Side chain substitutions in a nanobody against a BlaI family regulator

Our target is a BlaI family transcriptional regulator from the Bacteroidota/Chlorobiota group.

Target sequence: MRNPLTPLGGTEMEVLRHVWALGRATVREVHDRIQSDRRLAYTTVMTVMKNLAEKDYLAYERDGQTYVYTAKRRPEDVRGSVLSGILDKVFGGDPASLVQTLVDADLSDADRQRLRAIVDGFDAPEASGAPDPSDDA

Starting nanobody, numbered sequentially rather than by an antibody scheme: QVQLQESGGGLVQAGGSLRLSCVASGRTISSDLMVWFRQAPGKERKFVAAIYGGGTNYAESVKGRFTISRDNAKNTVHLQMNSLKPEDTAVYYCHSFDFSNVAQYWGKGTQVTVSS

A model of the two together, with the target as the first chain:
Amino acid sequence: MRNPLTPLGGTEMEVLRHVWALGRATVREVHDRIQSDRRLAYTTVMTVMKNLAEKDYLAYERDGQTYVYTAKRRPEDVRGSVLSGILDKVFGGDPASLVQTLVDADLSDADRQRLRAIVDGFDAPEASGAPDPSDDA
Amino acid sequence: QVQLQESGGGLVQAGGSLRLSCVASGRTISSDLMVWFRQAPGKERKFVAAIYGGGTNYAESVKGRFTISRDNAKNTVHLQMNSLKPEDTAVYYCHSFDFSNVAQYWGKGTQVTVSS
């Protein structure tokens, strides 16, 4: 059985967010955007973008001597897949257990609303039927 | 750079106790879902315990024996493991999930070995 989405680490997600923002992105362009917030080596960004392509999050094409990357997955699909994996592994696939943990937690109103919306999205009827991948990091 | 560093593992006799710690650097984990997983040789990585704010959740096999806790002042999560059994032998991994950025972080693991 194939796992359609492999879990991402923080730097991988950060890079992916910049590709989403750019639409079409070179390694240089993503690196320049990250450098405005923190230092990260160019070669690290290059490796991460290559890895994201290997994990089926990015596609690329040549434009002269440069590779241009585009996202293969929408932000909402990635978020849903990652959160579904957490639900499965931590809460046994039971959104009610996550909701109970949220009720017991001392969270900001914004964080609470965001997590509630995610849980409500899992309860809504859904026609897509995409398989829920196993999350082994 | 975010790093999670586990400590506190070791060799212990059945019925004994260990306290694992996971210290985070590079980000504040007070708003994260913090999770302990474990992986026995040749097995899948399995859920042990989770903490989110003040709420906790435990795998059935460890309820009543293990306690997860968080010290936000030290940016640290603990797993108190009591009444240890040989079946608890595994590498224990600390995991942080940042819901705001939908990002995950893993530690390198600490070995726990329970001898009979």
């Amino acid at each position: 059985m194939r796992n359609p989405l492999t879990p991402l680490g923080g730097t991988e997600m950060e890079v992916l967010r910049h590709v989403w923002a750019l639409g079409r992105a070179t390694v240089r362009e993503v690196h320049d955007r990250i450098q405005s917030d923190r230092r990260l080596a160019y070669t690290t960004v290059m490796t991460v973008m290559k890895n994201l392509a290997e994990k089926d999050y990015l596609a690329y094409e040549r434009d002269g001597q440069t590779y241009v990357y585009t996202a293969k997955r929408r932000p909402e699909d990635v978020r849903g897949s990652v959160l579904s994996g957490i639900l499965d592994k931590v809460f046994g696939g039971d959104p009610a257990s996550l909701v109970q943990t949220l009720v017991d937690a001392d969270l900001s109103d914004a964080d609470r609303q965001r997590l509630r919306a995610i849980v409500d999205g899992f309860d809504a009827p859904e026609a897509s039927g995409a398989p829920d991948p196993s999350d082994d990091a | 750079q975010v790093q999670l560093q586990e400590s506190g593992g070791g060799l212990v006799q059945a019925g004994g106790s260990l306290r694992l710690s996971c210290v985070a650097s590079g980000r504040t984990i007070s708003s994260d879902l913090m999770v302990w997983f474990r992986q026995a040789p040749g097995k899948e990585r399995k859920f042990v315990a989770a903490i989110y704010g003040g709420g906790t959740n435990y795998a059935e096999s460890v309820k009543g024996r293990f306690t997860i806790s968080r010290d936000n002042a030290k940016n640290t999560v603990h797993l108190q493991m009591n009444s240890l059994k040989p079946e608890d032998t595994a590498v224990y991994y600390c995991h942080s999930f940042d819901f705001s950025n939908v990002a995950q972080y893993w530690g390198k693991g600490t070995q726990v070995t329970v001898s009979s």

The structures and binding effects we discuss all come from prediction, not from measurement.

We begin with lysine in place of Gly55, in the binder's CDR2, and predicted binding is reduced. The glycine only grazes the target's Thr101, Asp104 and Ala105. With lysine, the complex cannot be modelled reliably. A long, charged side chain may be too much for this spot, even with an aspartate nearby. The starting design remains our reference, the best design so far.

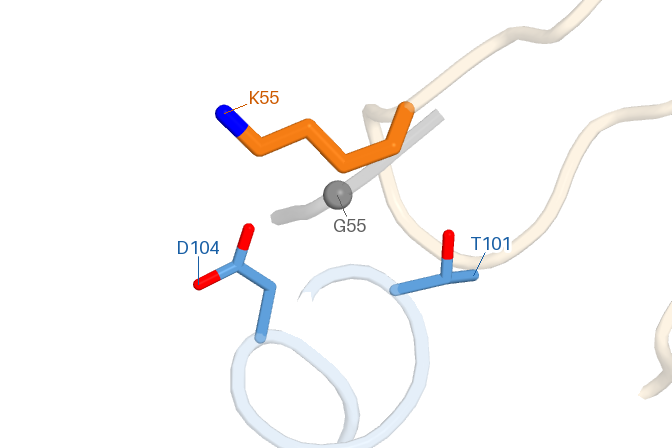
Lysine in place of Gly55 near the target's Thr101 and Asp104, with the old residue in gray, the new in orange and target residues in blue. Each close-up shows one of several predicted models, with close polar atoms joined by dashes; the text counts only contacts that most of the models share.

Within the binder's CDR1, leucine in place of Val35 sharply decreases predicted affinity. Valine rests against the target's Val90, while the leucine design has no dependable binding arrangement. Both side chains are hydrophobic, so the likely problem is shape: leucine reaches farther and lacks valine's branch next to the backbone.

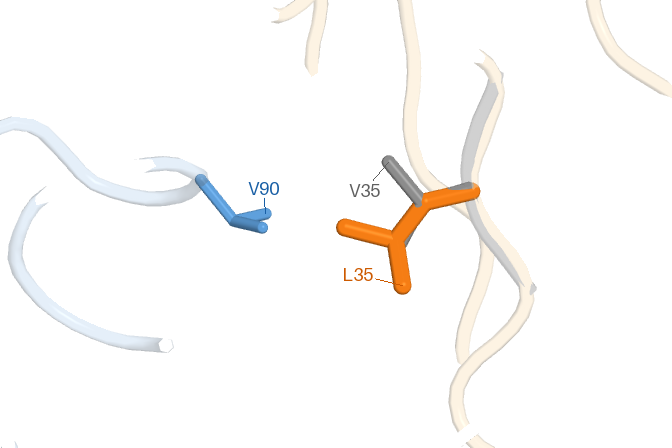
Leucine in place of Val35, overlaid on the earlier design's pose, with the target's Val90.

In silico, aspartate in place of Tyr52, in CDR2, should lower affinity a great deal. The tyrosine ring lies against the target's Leu102, Leu107 and Leu115, and with aspartate the binder's position becomes uncertain. A short carboxylate is presumably a poor cover for those leucines, and the target's Asp104 may repel it.

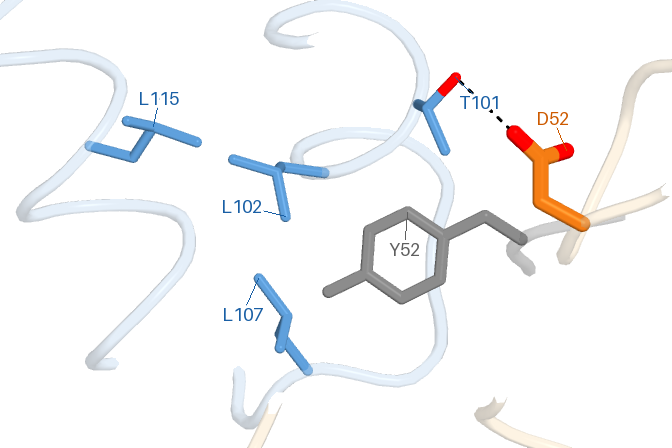
Aspartate in place of Tyr52, with the target's Thr101, Leu102, Leu107 and Leu115.

In the design with leucine in place of Ala50, also in CDR2, the modelled bond with the target is weaker than in the reference. Alanine just brushes the target's Val90. A larger hydrophobic group could in principle fill out that contact, but no trustworthy complex emerges, which suggests there is little spare room.

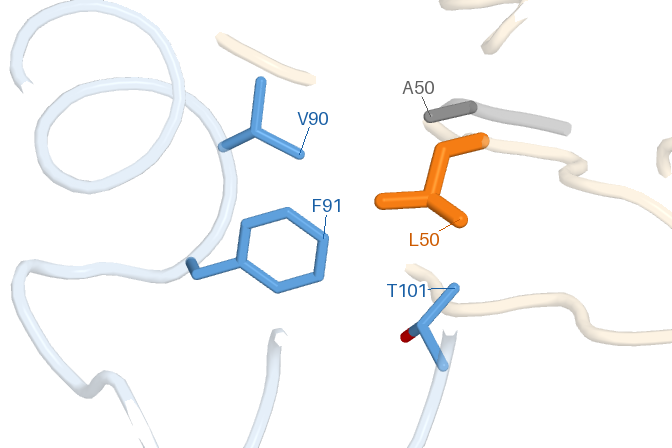
Leucine in place of Ala50, with the target's Val90, Phe91 and Thr101.

Tyrosine in place of Gln104, in CDR3, probably impairs binding, according to the prediction. The glutamine skims the target's loop from Pro7 to Gly9, along with the helical residues Gly10 and Val82. The tyrosine design cannot be placed with confidence. Perhaps a rigid ring cannot follow this surface as a flexible amide chain can.

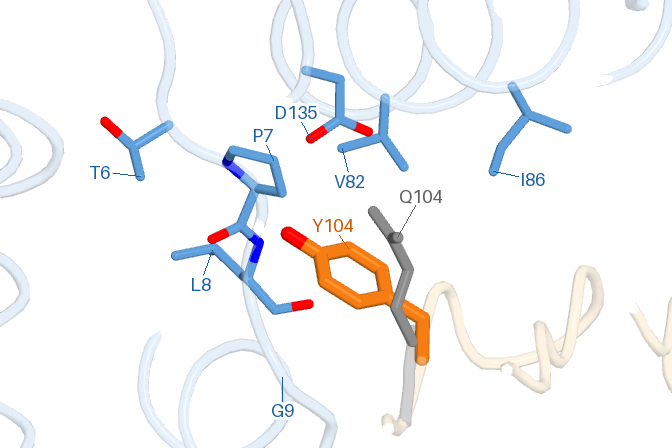
Tyrosine in place of Gln104, overlaid on the earlier design's pose, with target residues including Pro7, Leu8, Gly9 and Val82.

After two CDR3 substitutions, isoleucine in place of Ser100 and lysine in place of Asn101, predicted binding is about unchanged. Serine hardly reaches the target's Arg114, whereas isoleucine settles against its Asp111. Meanwhile, Asn101 leans on the target's Arg17 and hydrogen-bonds to it through the backbone, but lysine only grazes Arg17 and Met13. Gain and loss may cancel, and we keep neither substitution.

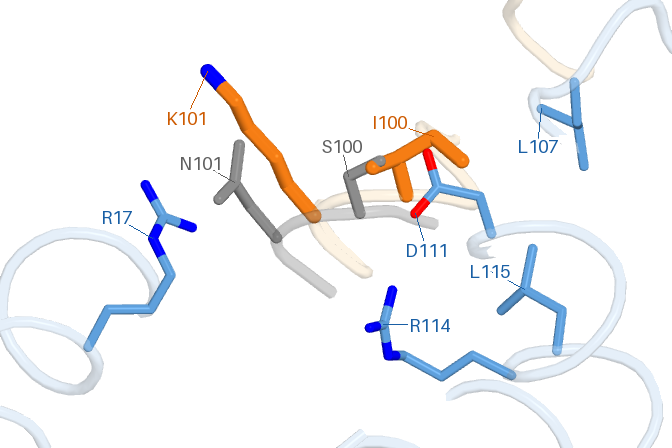
Isoleucine in place of Ser100 and lysine in place of Asn101, with target residues including Arg17, Asp111 and Arg114.

Within the binder, valine in place of Gly54 in CDR2, together with tryptophan in place of Phe97 in CDR3, decreases computed affinity. Gly54 sits lightly beside the target's Asp104, Ala105 and Asp106, and Phe97 presses on the target's helical Val82, Leu83 and Ile86. The new complex is too uncertain to read. Both substitutions add bulk, and either could be responsible.

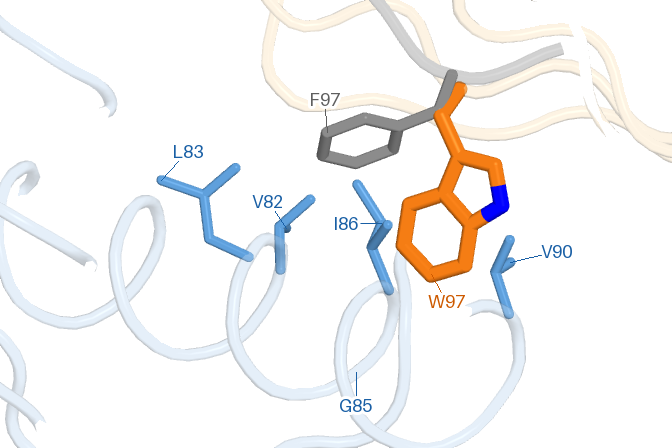
Tryptophan in place of Phe97, with target residues including Val82, Leu83 and Ile86.

In silico, serine in place of Ala103 with asparagine in place of Gln104 should lower affinity. In the reference, these CDR3 neighbors make only glancing contacts, alanine with the target's Gly10 and Met13, and glutamine with its Pro7 to Gly10 stretch and Val82. Adding a hydroxyl to one and shortening the other leaves no reliable complex, and we cannot separate their effects.

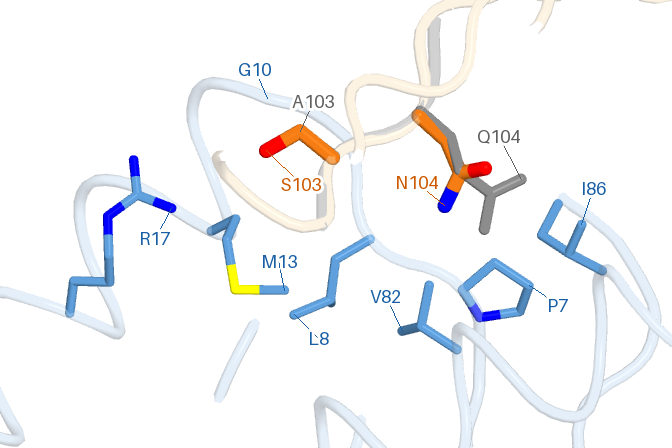
Serine in place of Ala103 and asparagine in place of Gln104, with target residues including Pro7, Leu8, Gly10 and Met13.

With aspartate alone in place of Gln104, the modelled bond with the target is weaker than in the reference. The glutamine's light contacts around the target's Pro7 and Leu8 again give way to an uncertain arrangement. Larger, shorter and charged replacements have now all appeared in poorer designs, so glutamine's length and neutral amide may both matter.

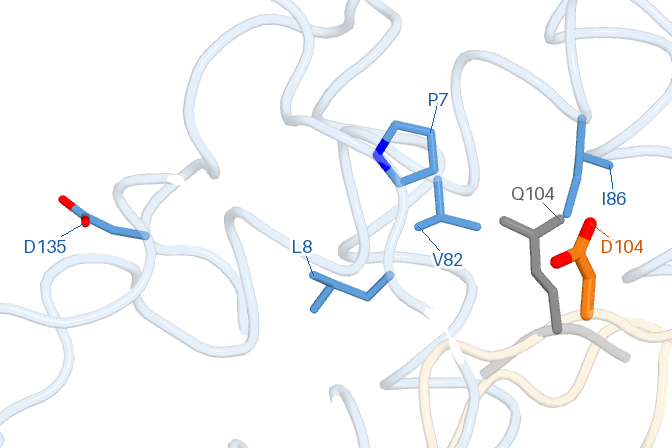
Aspartate in place of Gln104, with target residues including Pro7, Leu8, Val82 and Ile86.

Alanine in place of Gly55 probably makes little difference to predicted binding. Its methyl group turns faint contacts with the target's Thr101 and Asp104 into firmer ones, while the binder's Val102 comes away from the target's Met13. Given the lysine result, this position seems to tolerate a small side chain without rewarding it. The reference stands.

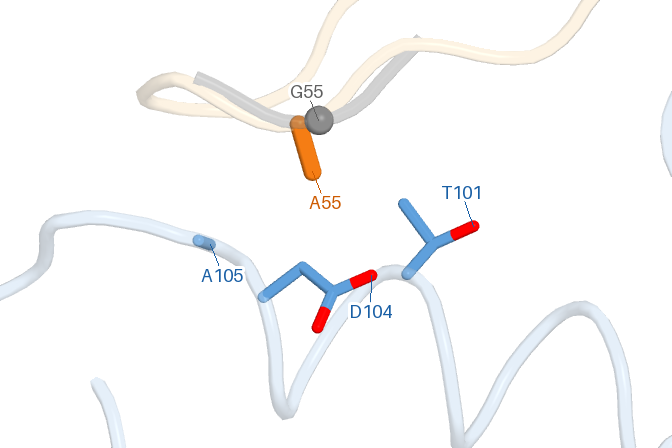
Alanine in place of Gly55, with the target's Thr101, Asp104 and Ala105.

After alanine in place of Asn57, in CDR2, and tyrosine in place of Phe97, predicted binding is greatly reduced. Asn57 hydrogen-bonds to the backbone of the target's Val90 and lies against its Phe91. Alanine cannot make that side chain bond, and tyrosine brings a hydroxyl toward the target's hydrophobic Val82, Leu83 and Ile86. Either might be costly, but without a credible model we cannot divide the blame.

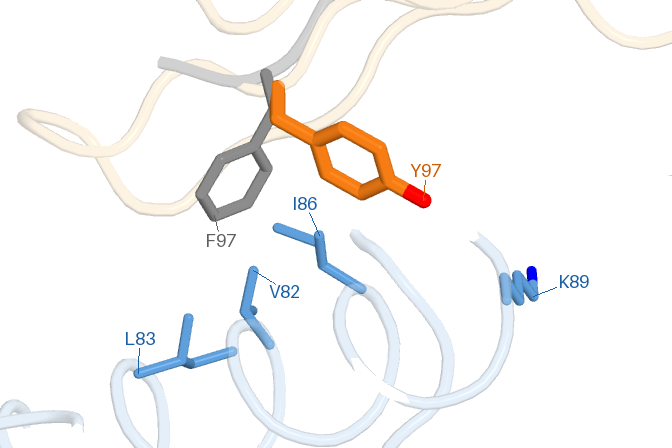
Tyrosine in place of Phe97, with the target's Val82, Leu83, Ile86 and Lys89.

Within the binder, glycine in place of Ser100 does not appreciably alter predicted affinity. Serine has only a passing contact with the target's Arg114, and glycine is just as loosely associated with Arg114 and Arg79. The serine side chain appears to contribute little, and we stay with the reference.

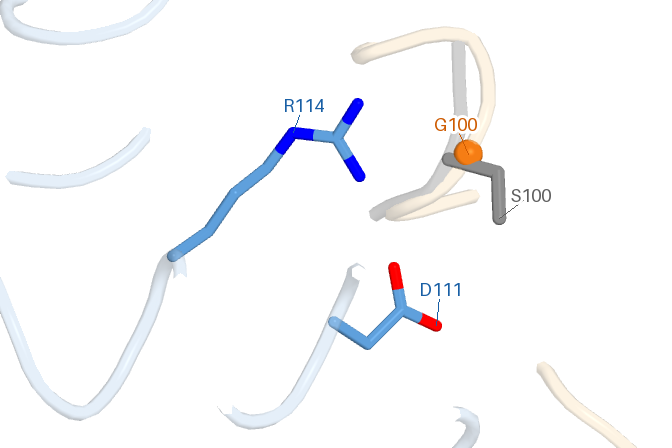
Glycine in place of Ser100, with the target's Asp111 and Arg114.

In silico, arginine in place of Tyr52 should raise affinity. Tyrosine offers nonpolar contact with the target's Leu102, Leu107 and Leu115. Arginine still lies along Leu102, but also hydrogen-bonds to its backbone and forms a salt bridge with the target's Asp104. The binder's Leu33 and Phe99 now reach Leu102 as well, although its Val102 loses contact with the target's Met13.

Recall how poorly aspartate fares here. The site seems to suit a long side chain that covers leucine with its stem and offers a positive, hydrogen-bonding tip. This design becomes the reference.

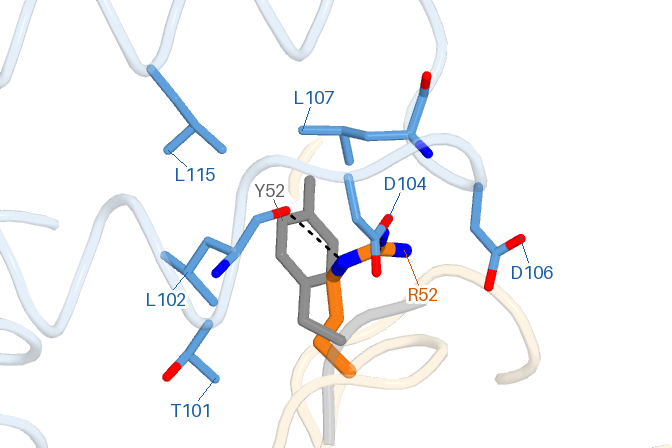
Arginine in place of Tyr52, with target residues including Leu102, Asp104, Leu107 and Leu115.

In the design that adds serine in place of Asn101 and tyrosine in place of Gln104, the modelled bond with the target is far weaker than in the new reference. There, Asn101 hydrogen-bonds to the target's Arg17, while Gln104 rests on the target's Pro7 and makes a backbone-to-backbone hydrogen bond with its Leu8. The double substitution yields no convincing complex. Tyrosine is a suspect, being unfavorable by itself earlier, but this pair does not isolate it.

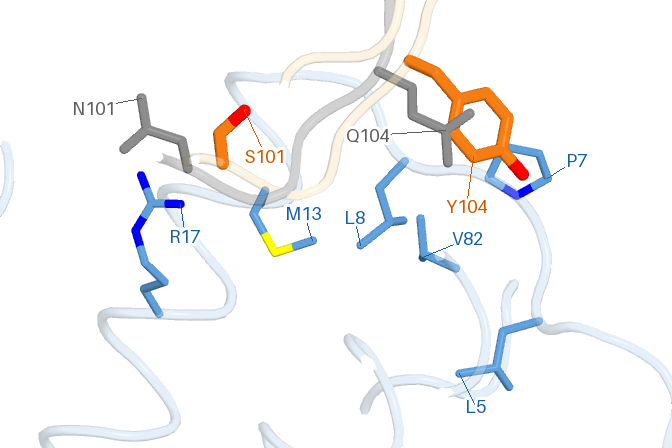
Serine in place of Asn101 and tyrosine in place of Gln104, with target residues including Pro7, Leu8 and Arg17.

Alanine in place of Phe97, together with serine in place of Asn101, probably improves binding, by the prediction. Where phenylalanine covers the target's Val82, Leu83 and Ile86, alanine only brushes Ile86, and the binder's Phe99 now settles against that isoleucine. Ser101 holds a hydrogen bond to the target's Arg17 through its backbone, while the binder's Arg52 loses its bond to the backbone of the target's Leu102.

The contacts alone do not explain the gain. Removing the ring may let CDR3 sit more comfortably, but neither substitution is tested alone. We carry both into the reference. Since Ser101 is acceptable here, suspicion in the previous design falls more heavily on the tyrosine.

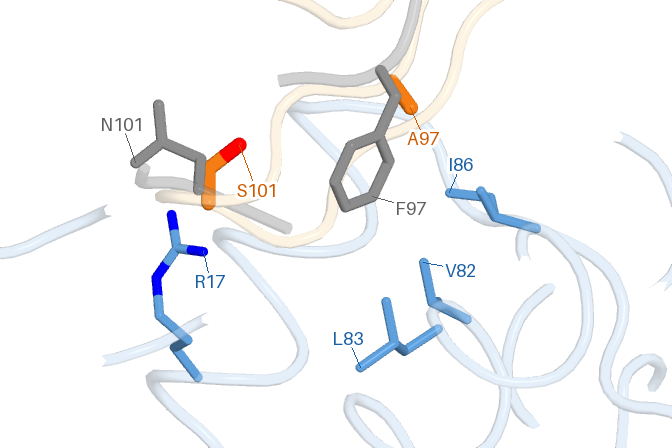
Alanine in place of Phe97 and serine in place of Asn101, with the target's Arg17, Val82, Leu83 and Ile86.

After histidine in place of Ala103, predicted binding is sharply reduced. In the current reference, the alanine sits directly against the target's Gly9, and with histidine the binder finds no well-defined position. Glycine lets a partner come very close to the backbone, so there is plausibly room for a methyl group but not for an imidazole ring.

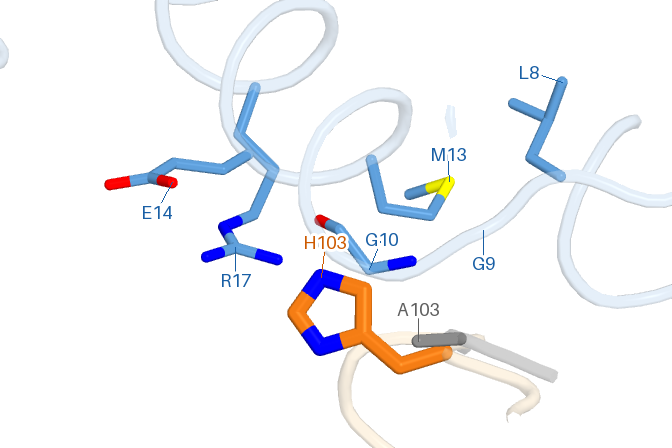
Histidine in place of Ala103, with target residues including Leu8, Gly9, Gly10 and Met13.

Within the binder's CDR3, tryptophan in place of Val102 increases computed affinity. In this reference, valine contacts the target's Met13, Arg79 and Val82. Tryptophan gives up Met13, keeps the other two and extends to the target's Leu83 and Arg114. A broad indole suits both aliphatic side chains and arginines, and it may recover some of the helix surface left by Phe97. This is our new reference.

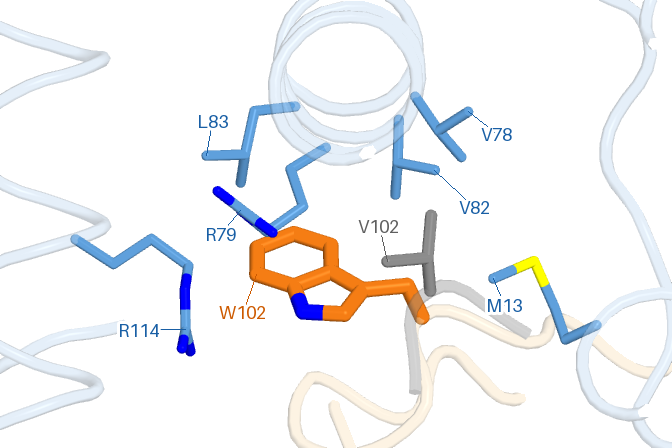
Tryptophan in place of Val102, with target residues including Arg79, Val82, Leu83 and Arg114.

In silico, phenylalanine in place of Leu33, in CDR1, should lower affinity. Leucine spans the target's Ile86 and Leu102. Phenylalanine keeps Ile86 but trades Leu102 for Val90 and Phe91, and the binder shifts on the target. The ring may gain its new neighbors at the expense of the overall fit, so we keep leucine.

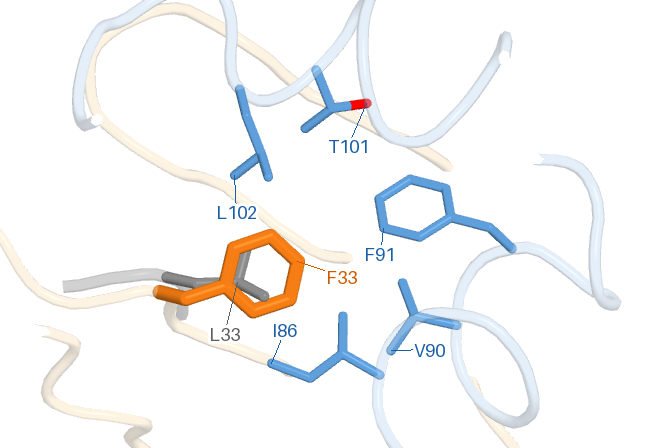
Phenylalanine in place of Leu33, with target residues including Ile86, Val90, Phe91 and Leu102.

The best design overall therefore carries Arg52, Ala97, Ser101 and Trp102. Its interface is modelled with confidence, and it is predicted to bind far better than the starting nanobody.

Final sequence: QVQLQESGGGLVQAGGSLRLSCVASGRTISSDLMVWFRQAPGKERKFVAAIRGGGTNYAESVKGRFTISRDNAKNTVHLQMNSLKPEDTAVYYCHSADFSSWAQYWGKGTQVTVSS

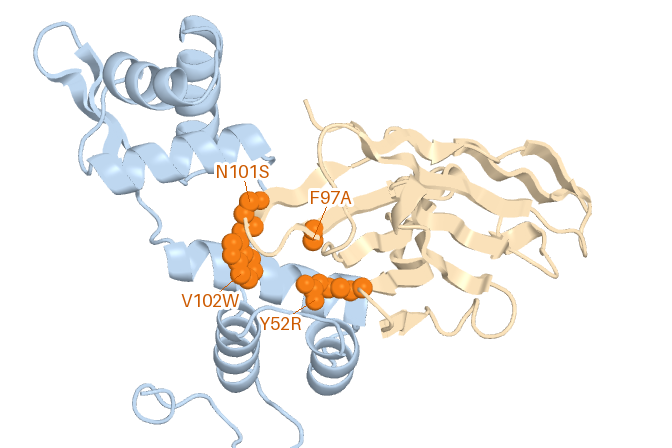
The whole final complex, with the target in pale blue, the binder in pale orange and the side chains that differ from the start as orange spheres.

So what does this target want? The predictions favor well-fitted hydrophobic contact with its helical Val82, Leu83, Ile86, Val90 and Leu102. The binder supplies this through the aliphatic Leu33 and Val35 and the aromatic Phe47, Phe99 and Trp102, with a small residue at 97 working in combination with Ser101.

They also favor hydrogen bonds to the target's backbone, from the binder's Asn57 to Val90, Gln104 to Leu8, and Arg52 to Leu102. That last bond is back in the final model, whereas the salt bridge to Asp104 is not seen there, so arginine's reach and hydrogen bonding may matter as much as its charge. The backbone of the binder's Ser101 holds the target's Arg17, and the binder's Ala103 and Tyr105 lie against the target's Gly9 and Gly10.

The predictions argue against extra bulk at binder positions 33, 35, 50 and 103, against lysine at 55, against aspartate at 52, and against replacing Gln104. Among the positions tried, 102 is where a large aromatic ring earns its place.